Student: What are the two sequences?

The target, a bacterial addiction module antitoxin: MAIYYSAAFKRQVKRLVQRYPKIRDDIQPTIHALESGKTPGNRIQGTGCVLYKVRIKNTSAARGKSGGYRIIYYLQTANDVLLVTIYSKSEQSDITTSELLSIIKEE

The starting binder, a nanobody: QVQLVESGGGLVQAGGSLRLSCAASGSISSIIFWGWYRQAPGKQRELVAAIFEDGDVSYADSVKGRFTLSRDNAKNTVYLQMNSLKPEDTAVYYCNVFVPRNYWGQGTQVTVSS

Predicted starting complex, target first:
Amino acid sequence: MAIYYSAAFKRQVKRLVQRYPKIRDDIQPTIHALESGKTPGNRIQGTGCVLYKVRIKNTSAARGKSGGYRIIYYLQTANDVLLVTIYSKSEQSDITTSELLSIIKEE
Amino acid sequence: QVQLVESGGGLVQAGGSLRLSCAASGSISSIIFWGWYRQAPGKQRELVAAIFEDGDVSYADSVKGRFTLSRDNAKNTVYLQMNSLKPEDTAVYYCNVFVPRNYWGQGTQVTVSS
Repeated sequence: MAIYYSAAFKRQVKRLVQRYPKIRDDIQPTIHALESGKTPGNRIQGTGCVLYKVRIKNTSAARGKSGGYRIIYYLQTANDVLLVTIYSKSEQSDITTSELLSIIKEE
Repeated sequence: QVQLVESGGGLVQAGGSLRLSCAASGSISSIIFWGWYRQAPGKQRELVAAIFEDGDVSYADSVKGRFTLSRDNAKNTVYLQMNSLKPEDTAVYYCNVFVPRNYWGQGTQVTVSS
């Protein structure tokens, strides 16, 4: 599948990489899975869009932290994936459906 | 597919300067991050400097004021100007671009003698 990424996703990576320098390596297994046509993670219900949330280990975080990253992605077509956003669960609450739809609409 | 070619490393005396170059071949139509990491023997790889799509540049605290990262879009190249070099700057310097896939150069050695 072809992978695209939102302005929000870019902004979050820029913010997160300063504290978590291994973030780019941590997301690679998910990127590779999506490119191969797999859909890792769990479907987000109730949005009217084919959205998934996938959990990713944060290897920059101190041992004993329960967080990790969440990537939200949108299957726009059978061949196109939009990376909608990424956040650290240890630093932020889960993103709302309203926020997700707003990000997608701006695209 | 992106390939990165690094150049400009070498041996220099403390207080000296070097300019590293990283030329990209292939299409980099939308980047998140393009910059430099370094790894000294027995140490973890650390971020040195990165330029983002919006033009902002981030530097490690240990190099602020001494190193300058710039991008030449016409040549599809980033440059790391390293001034006032110290022995602790000795490392292999790696070019990296993130789109969100990681691409790494093969590394260029910088050695700063006292």

Tutor: Both are numbered sequentially, with no antibody numbering scheme. The site is mostly helical, including target K10, V13, K14, V17, R24, D25, I27 and Q28, with a strand carrying I3, Y4 and Y5 and a loop carrying P21 and K22. The nanobody meets it with all three CDR loops and some framework. Every structure and outcome here comes from computation, and no affinity is measured.

Student: Each mutant is compared with the parent, the best design so far. What does I32R in CDR1 do?

Tutor: It is predicted to bind worse. Binder I32 rests against target F9 and V13, and with arginine the complex has no reliable pose. A long, charged side chain probably suits that hydrophobic patch poorly.

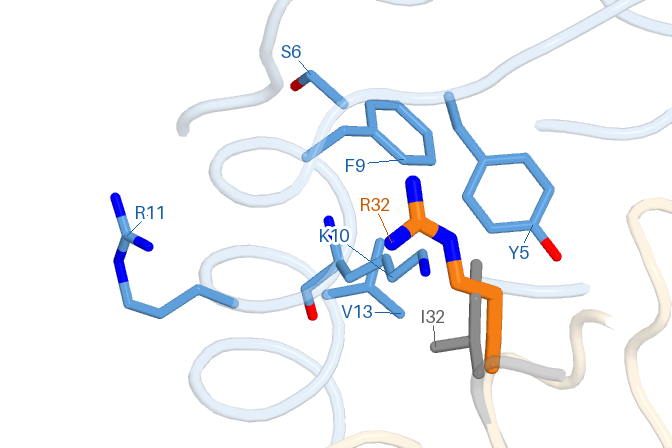
I32R laid onto the parent's pose near target F9, K10 and V13, with the old side chain gray, the new one orange and target residues blue. Here and below, any dashes link polar atoms that lie close in one sampled model; the discussion ignores those that don't recur across predictions.

Student: And D56Q, in CDR2?

Tutor: This mutant ranks worse. Binder D56 lies against target K14 and forms a salt bridge with it. Glutamine is longer and neutral, but the mutant's placement is too uncertain to show which difference matters.

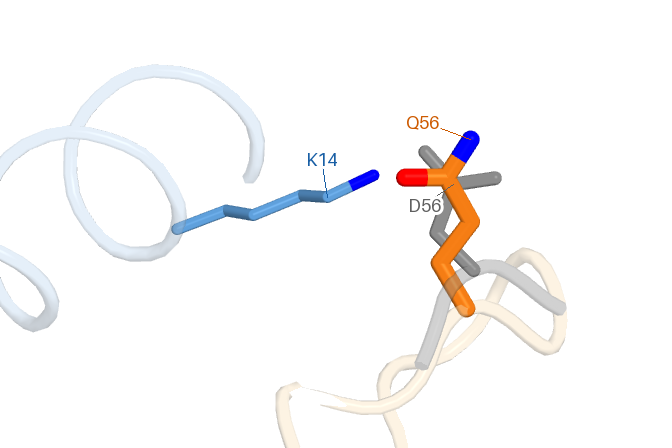
D56Q beside target K14.

Student: What about N102D, in CDR3?

Tutor: It is predicted to bind far better and becomes the parent. Binder N102 hydrogen-bonds to target R24, D25 and Q28. Aspartate gives up those bonds but stays against R24 and forms a salt bridge with it, so a negative charge at nearly the same size likely explains the gain. Elsewhere, binder F33 reaches target V13, and framework Q44 and L47 reach target K22 and P21, while binder N96 loses its hydrogen bond to R24.

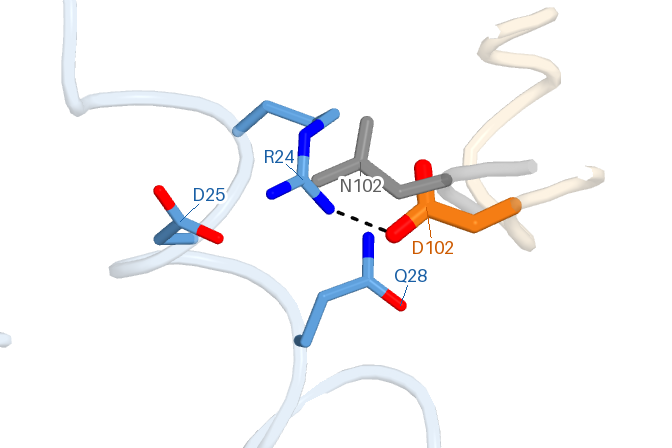
N102D with target R24, D25 and Q28.

Student: How does N96I, at the base of CDR3, fare?

Tutor: It is predicted to destabilize the complex greatly. Binder N96 only grazes target R24 in this parent, and isoleucine sits more closely against it. However, binder I32 loses target Y5 and F9, F33 loses target V13, and D102 ends up near the like charge of target D25. The branched side chain may gain its contact by displacing the surrounding interface.

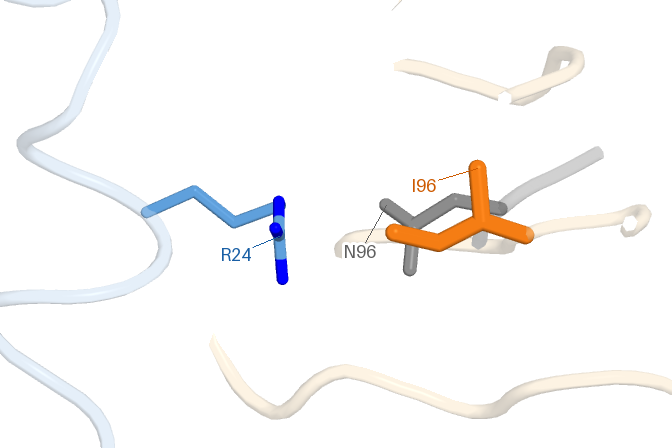
N96I next to target R24.

Student: What happens with F98V, in the same loop?

Tutor: The mutant ranks far worse. The ring of binder F98 spans target V13, R24 and I27, whereas valine reaches only R24. It seems too small to cover that surface, and a new backbone hydrogen bond from binder I31 to target Y5 does not compensate.

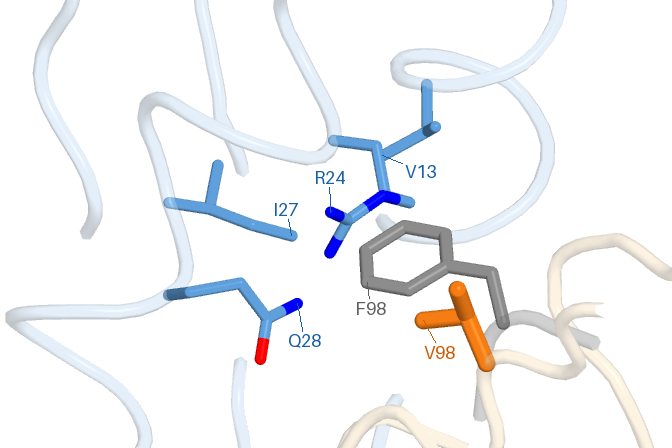
F98V among target V13, R24, I27 and Q28.

Student: And its neighbor, with V99S?

Tutor: That substitution is computed to be favorable, so it joins N102D in the parent. Binder V99 has no consistent contact with the target, and serine merely brushes target Y5. Binder S30 switches its hydrogen bond from target Y5 to K10, and the contacts with target V13 from F33 and P21 from L47 disappear. None of this clearly explains the gain, though a smaller side chain may let CDR3 settle more comfortably.

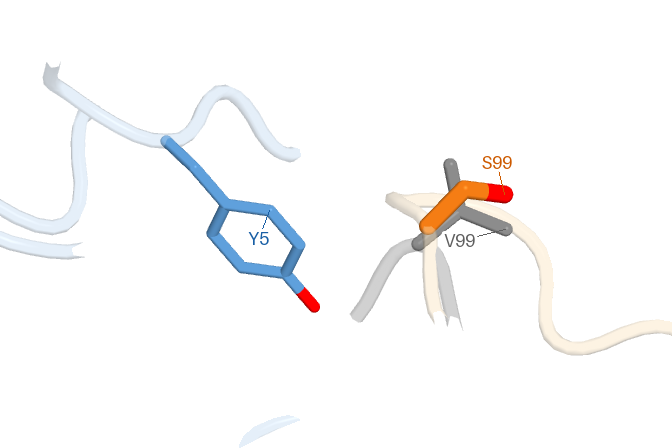
V99S near target Y5.

Student: What does Y59G, at the end of CDR2, do?

Tutor: It is predicted to be harmless, with no real gain, so the parent stays. Binder Y59 just skims target Q18, and glycine makes no lasting contact. The ring apparently contributes little to this interface.

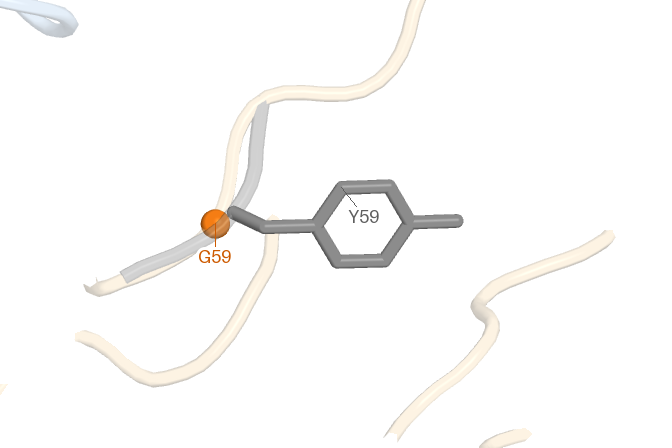
Y59G, with no target residue near enough to be drawn.

Student: What does I32R do on the current parent?

Tutor: Here it is predicted to bind far worse. Binder I32 now nestles against target Y5, F9 and V13, and arginine again leaves the pose unresolved. The same direction on two parents suggests that this patch needs a nonpolar partner.

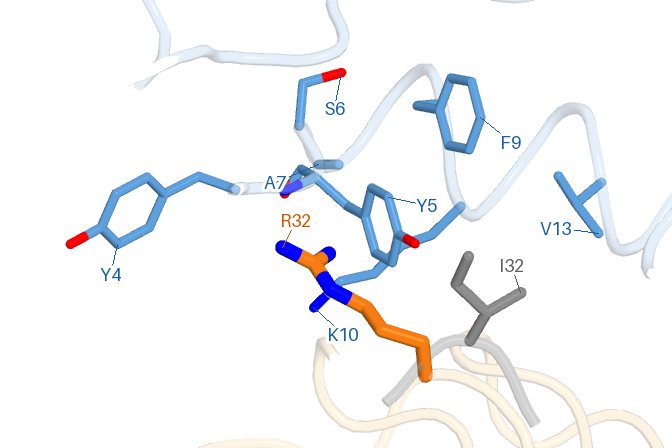
I32R laid onto the parent's pose near target Y5, F9, K10 and V13.

Student: How about S99M, in CDR3?

Tutor: It is computed to be unfavorable. Like serine, methionine hardly meets target Y5. Binder P100 gains contacts with target I31 and L83, and S30 trades target K10 for Y5. The added bulk may shift the loop without finding a useful contact of its own.

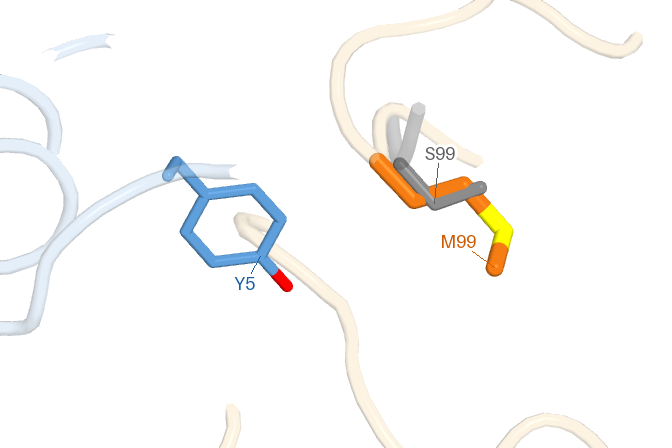
S99M near target Y5.

Student: And D102Q?

Tutor: This one is predicted to destabilize the complex severely. The salt bridge between binder D102 and target R24 goes, and glutamine leans on target Q28 instead. Both neutral amides, asparagine and glutamine, fall well short of aspartate, which points to the charge as the useful feature.

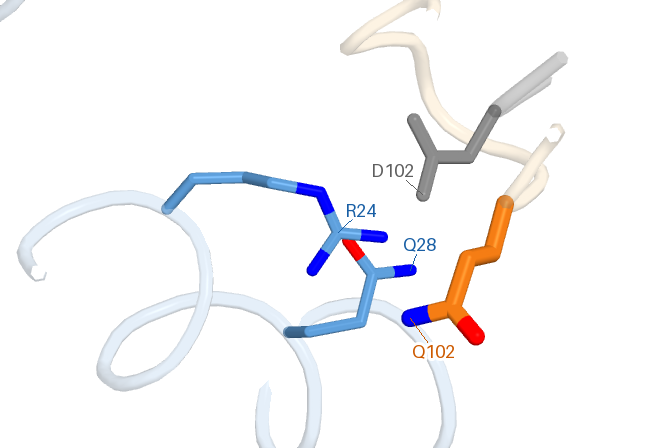
D102Q with target R24 and Q28.

Student: What about S99I?

Tutor: It ranks far worse. Isoleucine, too, only brushes target Y5. Other contacts appear, including a salt bridge from binder R101 to target E35, so the contacts do not account for the drop. Isoleucine branches close to the backbone, as the original valine does, and that may constrain the loop.

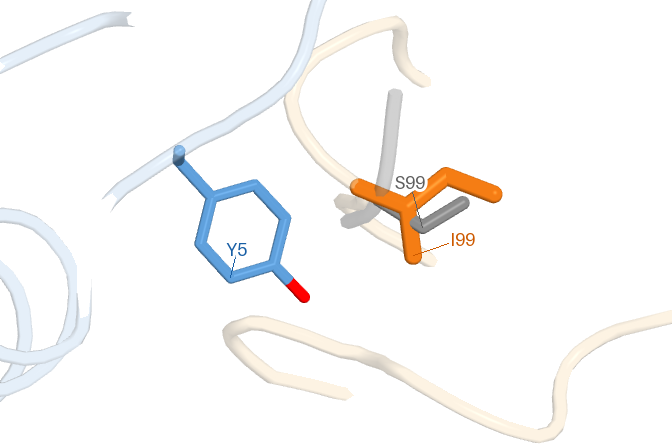
S99I near target Y5.

Student: How does D56S, in CDR2, compare with the parent?

Tutor: It ranks about the same and is not kept. Serine replaces the salt bridge to target K14 with a hydrogen bond, while binder D54 is still there to pair with the lysine. A charge at 56 therefore looks dispensable. Glutamine's trouble may be its length, although that mutant has a different parent.

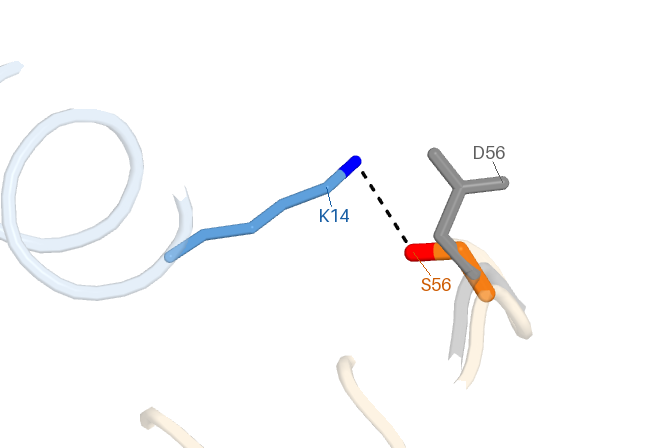
D56S beside target K14.

Student: What does P100M, in CDR3, change?

Tutor: It is predicted to be neutral, and proline stays. Binder P100 sits against target Y5, whereas methionine sits against Y4, and the backbone of binder S99 gains a hydrogen bond to Y5. The strand seems to accept either way of covering it.

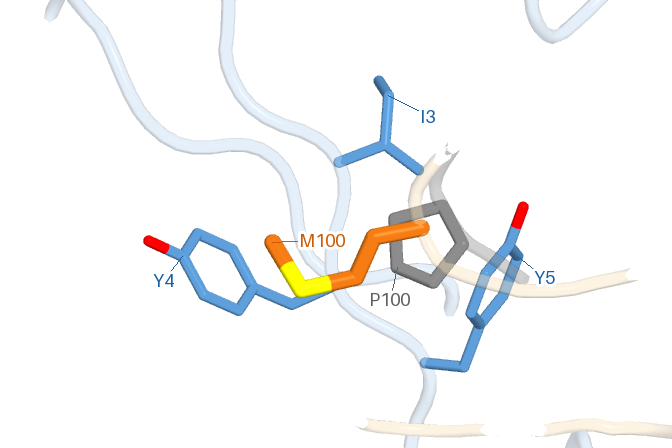
P100M along target I3, Y4 and Y5.

Student: And I31V, in the binder's CDR1?

Tutor: The predicted binding is essentially unchanged, so the parent stands. Either side chain makes only glancing contact with target K10. Binder S30 loses its hydrogen bond to K10, which suggests that this bond is worth little.

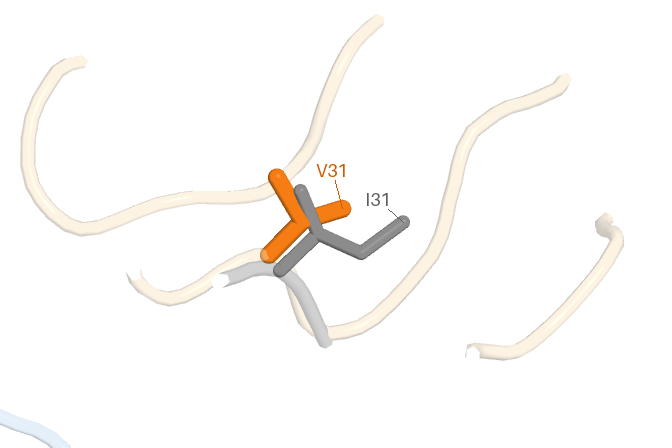
I31V, with no target residue within drawing range.

Student: What is the outcome for F98L?

Tutor: It is predicted to be very harmful. Leucine still touches target R24 and I27, as phenylalanine does, but the salt bridge between framework R45 and target D25 is lost and CDR1 contacts shift. Taken with valine, this suggests that hydrophobicity is not enough. A flat aromatic ring may lie against the arginine in a way that branched aliphatic side chains cannot.

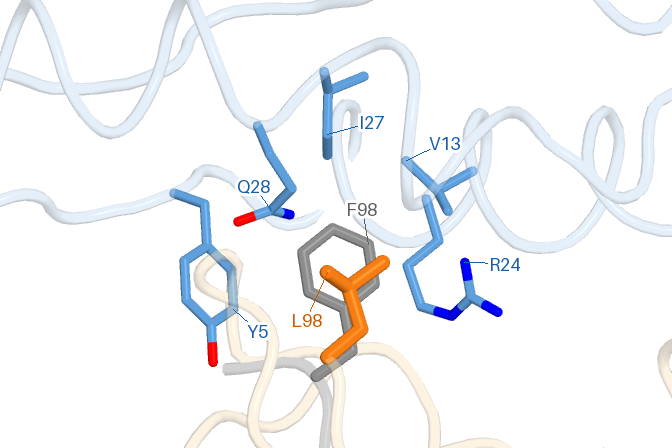
F98L among target Y5, V13, R24, I27 and Q28.

Student: What about S30N, in CDR1?

Tutor: It is predicted to stabilize the complex, and the parent now carries S30N/V99S/N102D. Binder S30 hydrogen-bonds to target K10. Asparagine instead bonds to the backbone of target Y5 and rests against that residue. A strand's backbone is less mobile than a lysine side chain, so it may make a better anchor.

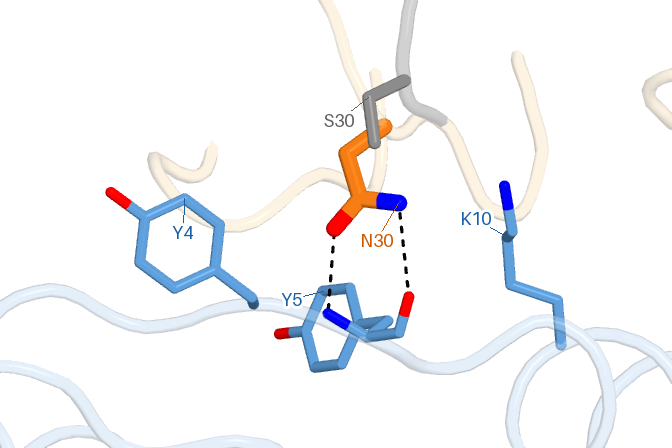
S30N with target Y4, Y5 and K10.

Student: How does F98Y do?

Tutor: It ranks level with the parent and is not carried forward. Tyrosine stays against target R24, exchanges I27 for Q28, and hydrogen-bonds to Q28. That fits the inference that the aromatic ring is what counts, with the hydroxyl bringing no net benefit.

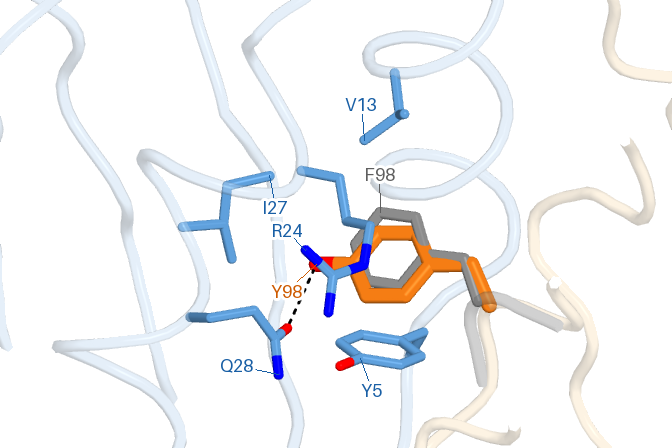
F98Y among target Y5, V13, R24, I27 and Q28.

Student: And S99H?

Tutor: The mutant is predicted to bind worse. Histidine scarcely reaches target Y5, while binder I32 loses target K10 and D102 picks up target Q28. Since histidine is polar, polarity alone does not seem to be serine's advantage. Small size fits better, as valine, methionine, isoleucine and histidine are all larger.

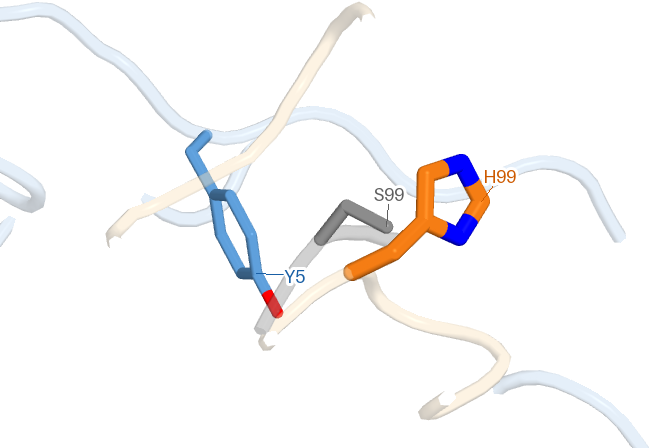
S99H near target Y5.

Student: What does F52Y, in CDR2, do?

Tutor: It is computed to be strongly unfavorable. Tyrosine lies against target K14 and V17 just as phenylalanine does, but binder N30 loses its hydrogen bond to the target Y5 backbone. The hydroxyl may be awkward to accommodate and nudge the binder, though the local contacts do not explain so large a drop. A swap tolerated at 98 need not be tolerated elsewhere.

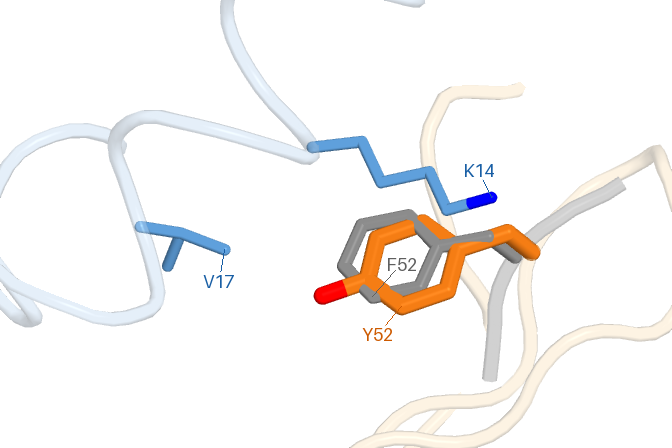
F52Y against target K14 and V17.

Student: Which design is best overall?

Tutor: The one with S30N/V99S/N102D. It is predicted to bind far better than the starting nanobody, and its interface is modelled with confidence.

Its sequence is: QVQLVESGGGLVQAGGSLRLSCAASGSISNIIFWGWYRQAPGKQRELVAAIFEDGDVSYADSVKGRFTLSRDNAKNTVYLQMNSLKPEDTAVYYCNVFSPRDYWGQGTQVTVSS

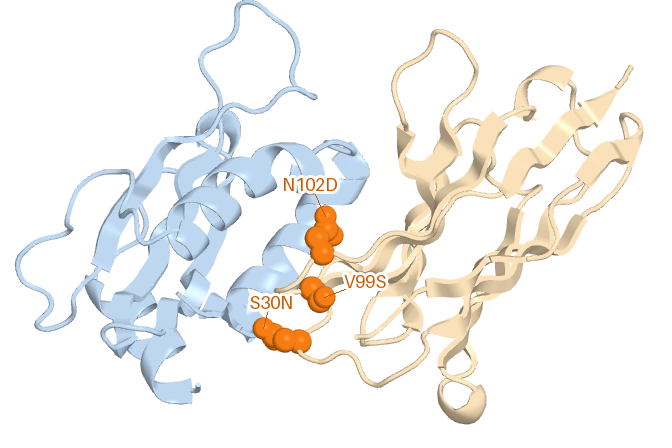
The whole final complex, with the target pale blue, the binder pale orange and the side chains that differ from the start as orange spheres.

Student: So what does this target want from a binder?

Tutor: The predictions favor a binder built around target R24, with aspartate at binder 102 to pair with its charge and phenylalanine or tyrosine at 98 to lie against it. Binder F33, Y37 and W104 also surround that arginine, though no mutant tests them.

Across the site, they favor nonpolar isoleucine at binder 32 against target Y5, F9 and V13, phenylalanine at 52 against target K14 and V17, and asparagine at 30 to hold the target Y5 backbone. Binder E53 and D54, also untested, pair with target K10 and K14, while 56 can be aspartate or serine. Binder 99 does best as a small serine, and positions 31, 59 and 100 tolerate the substitutions tried.

The predictions argue against arginine at 32, tyrosine at 52, glutamine at 56, isoleucine at 96, aliphatic side chains at 98, anything bulky at 99 and a neutral amide at 102.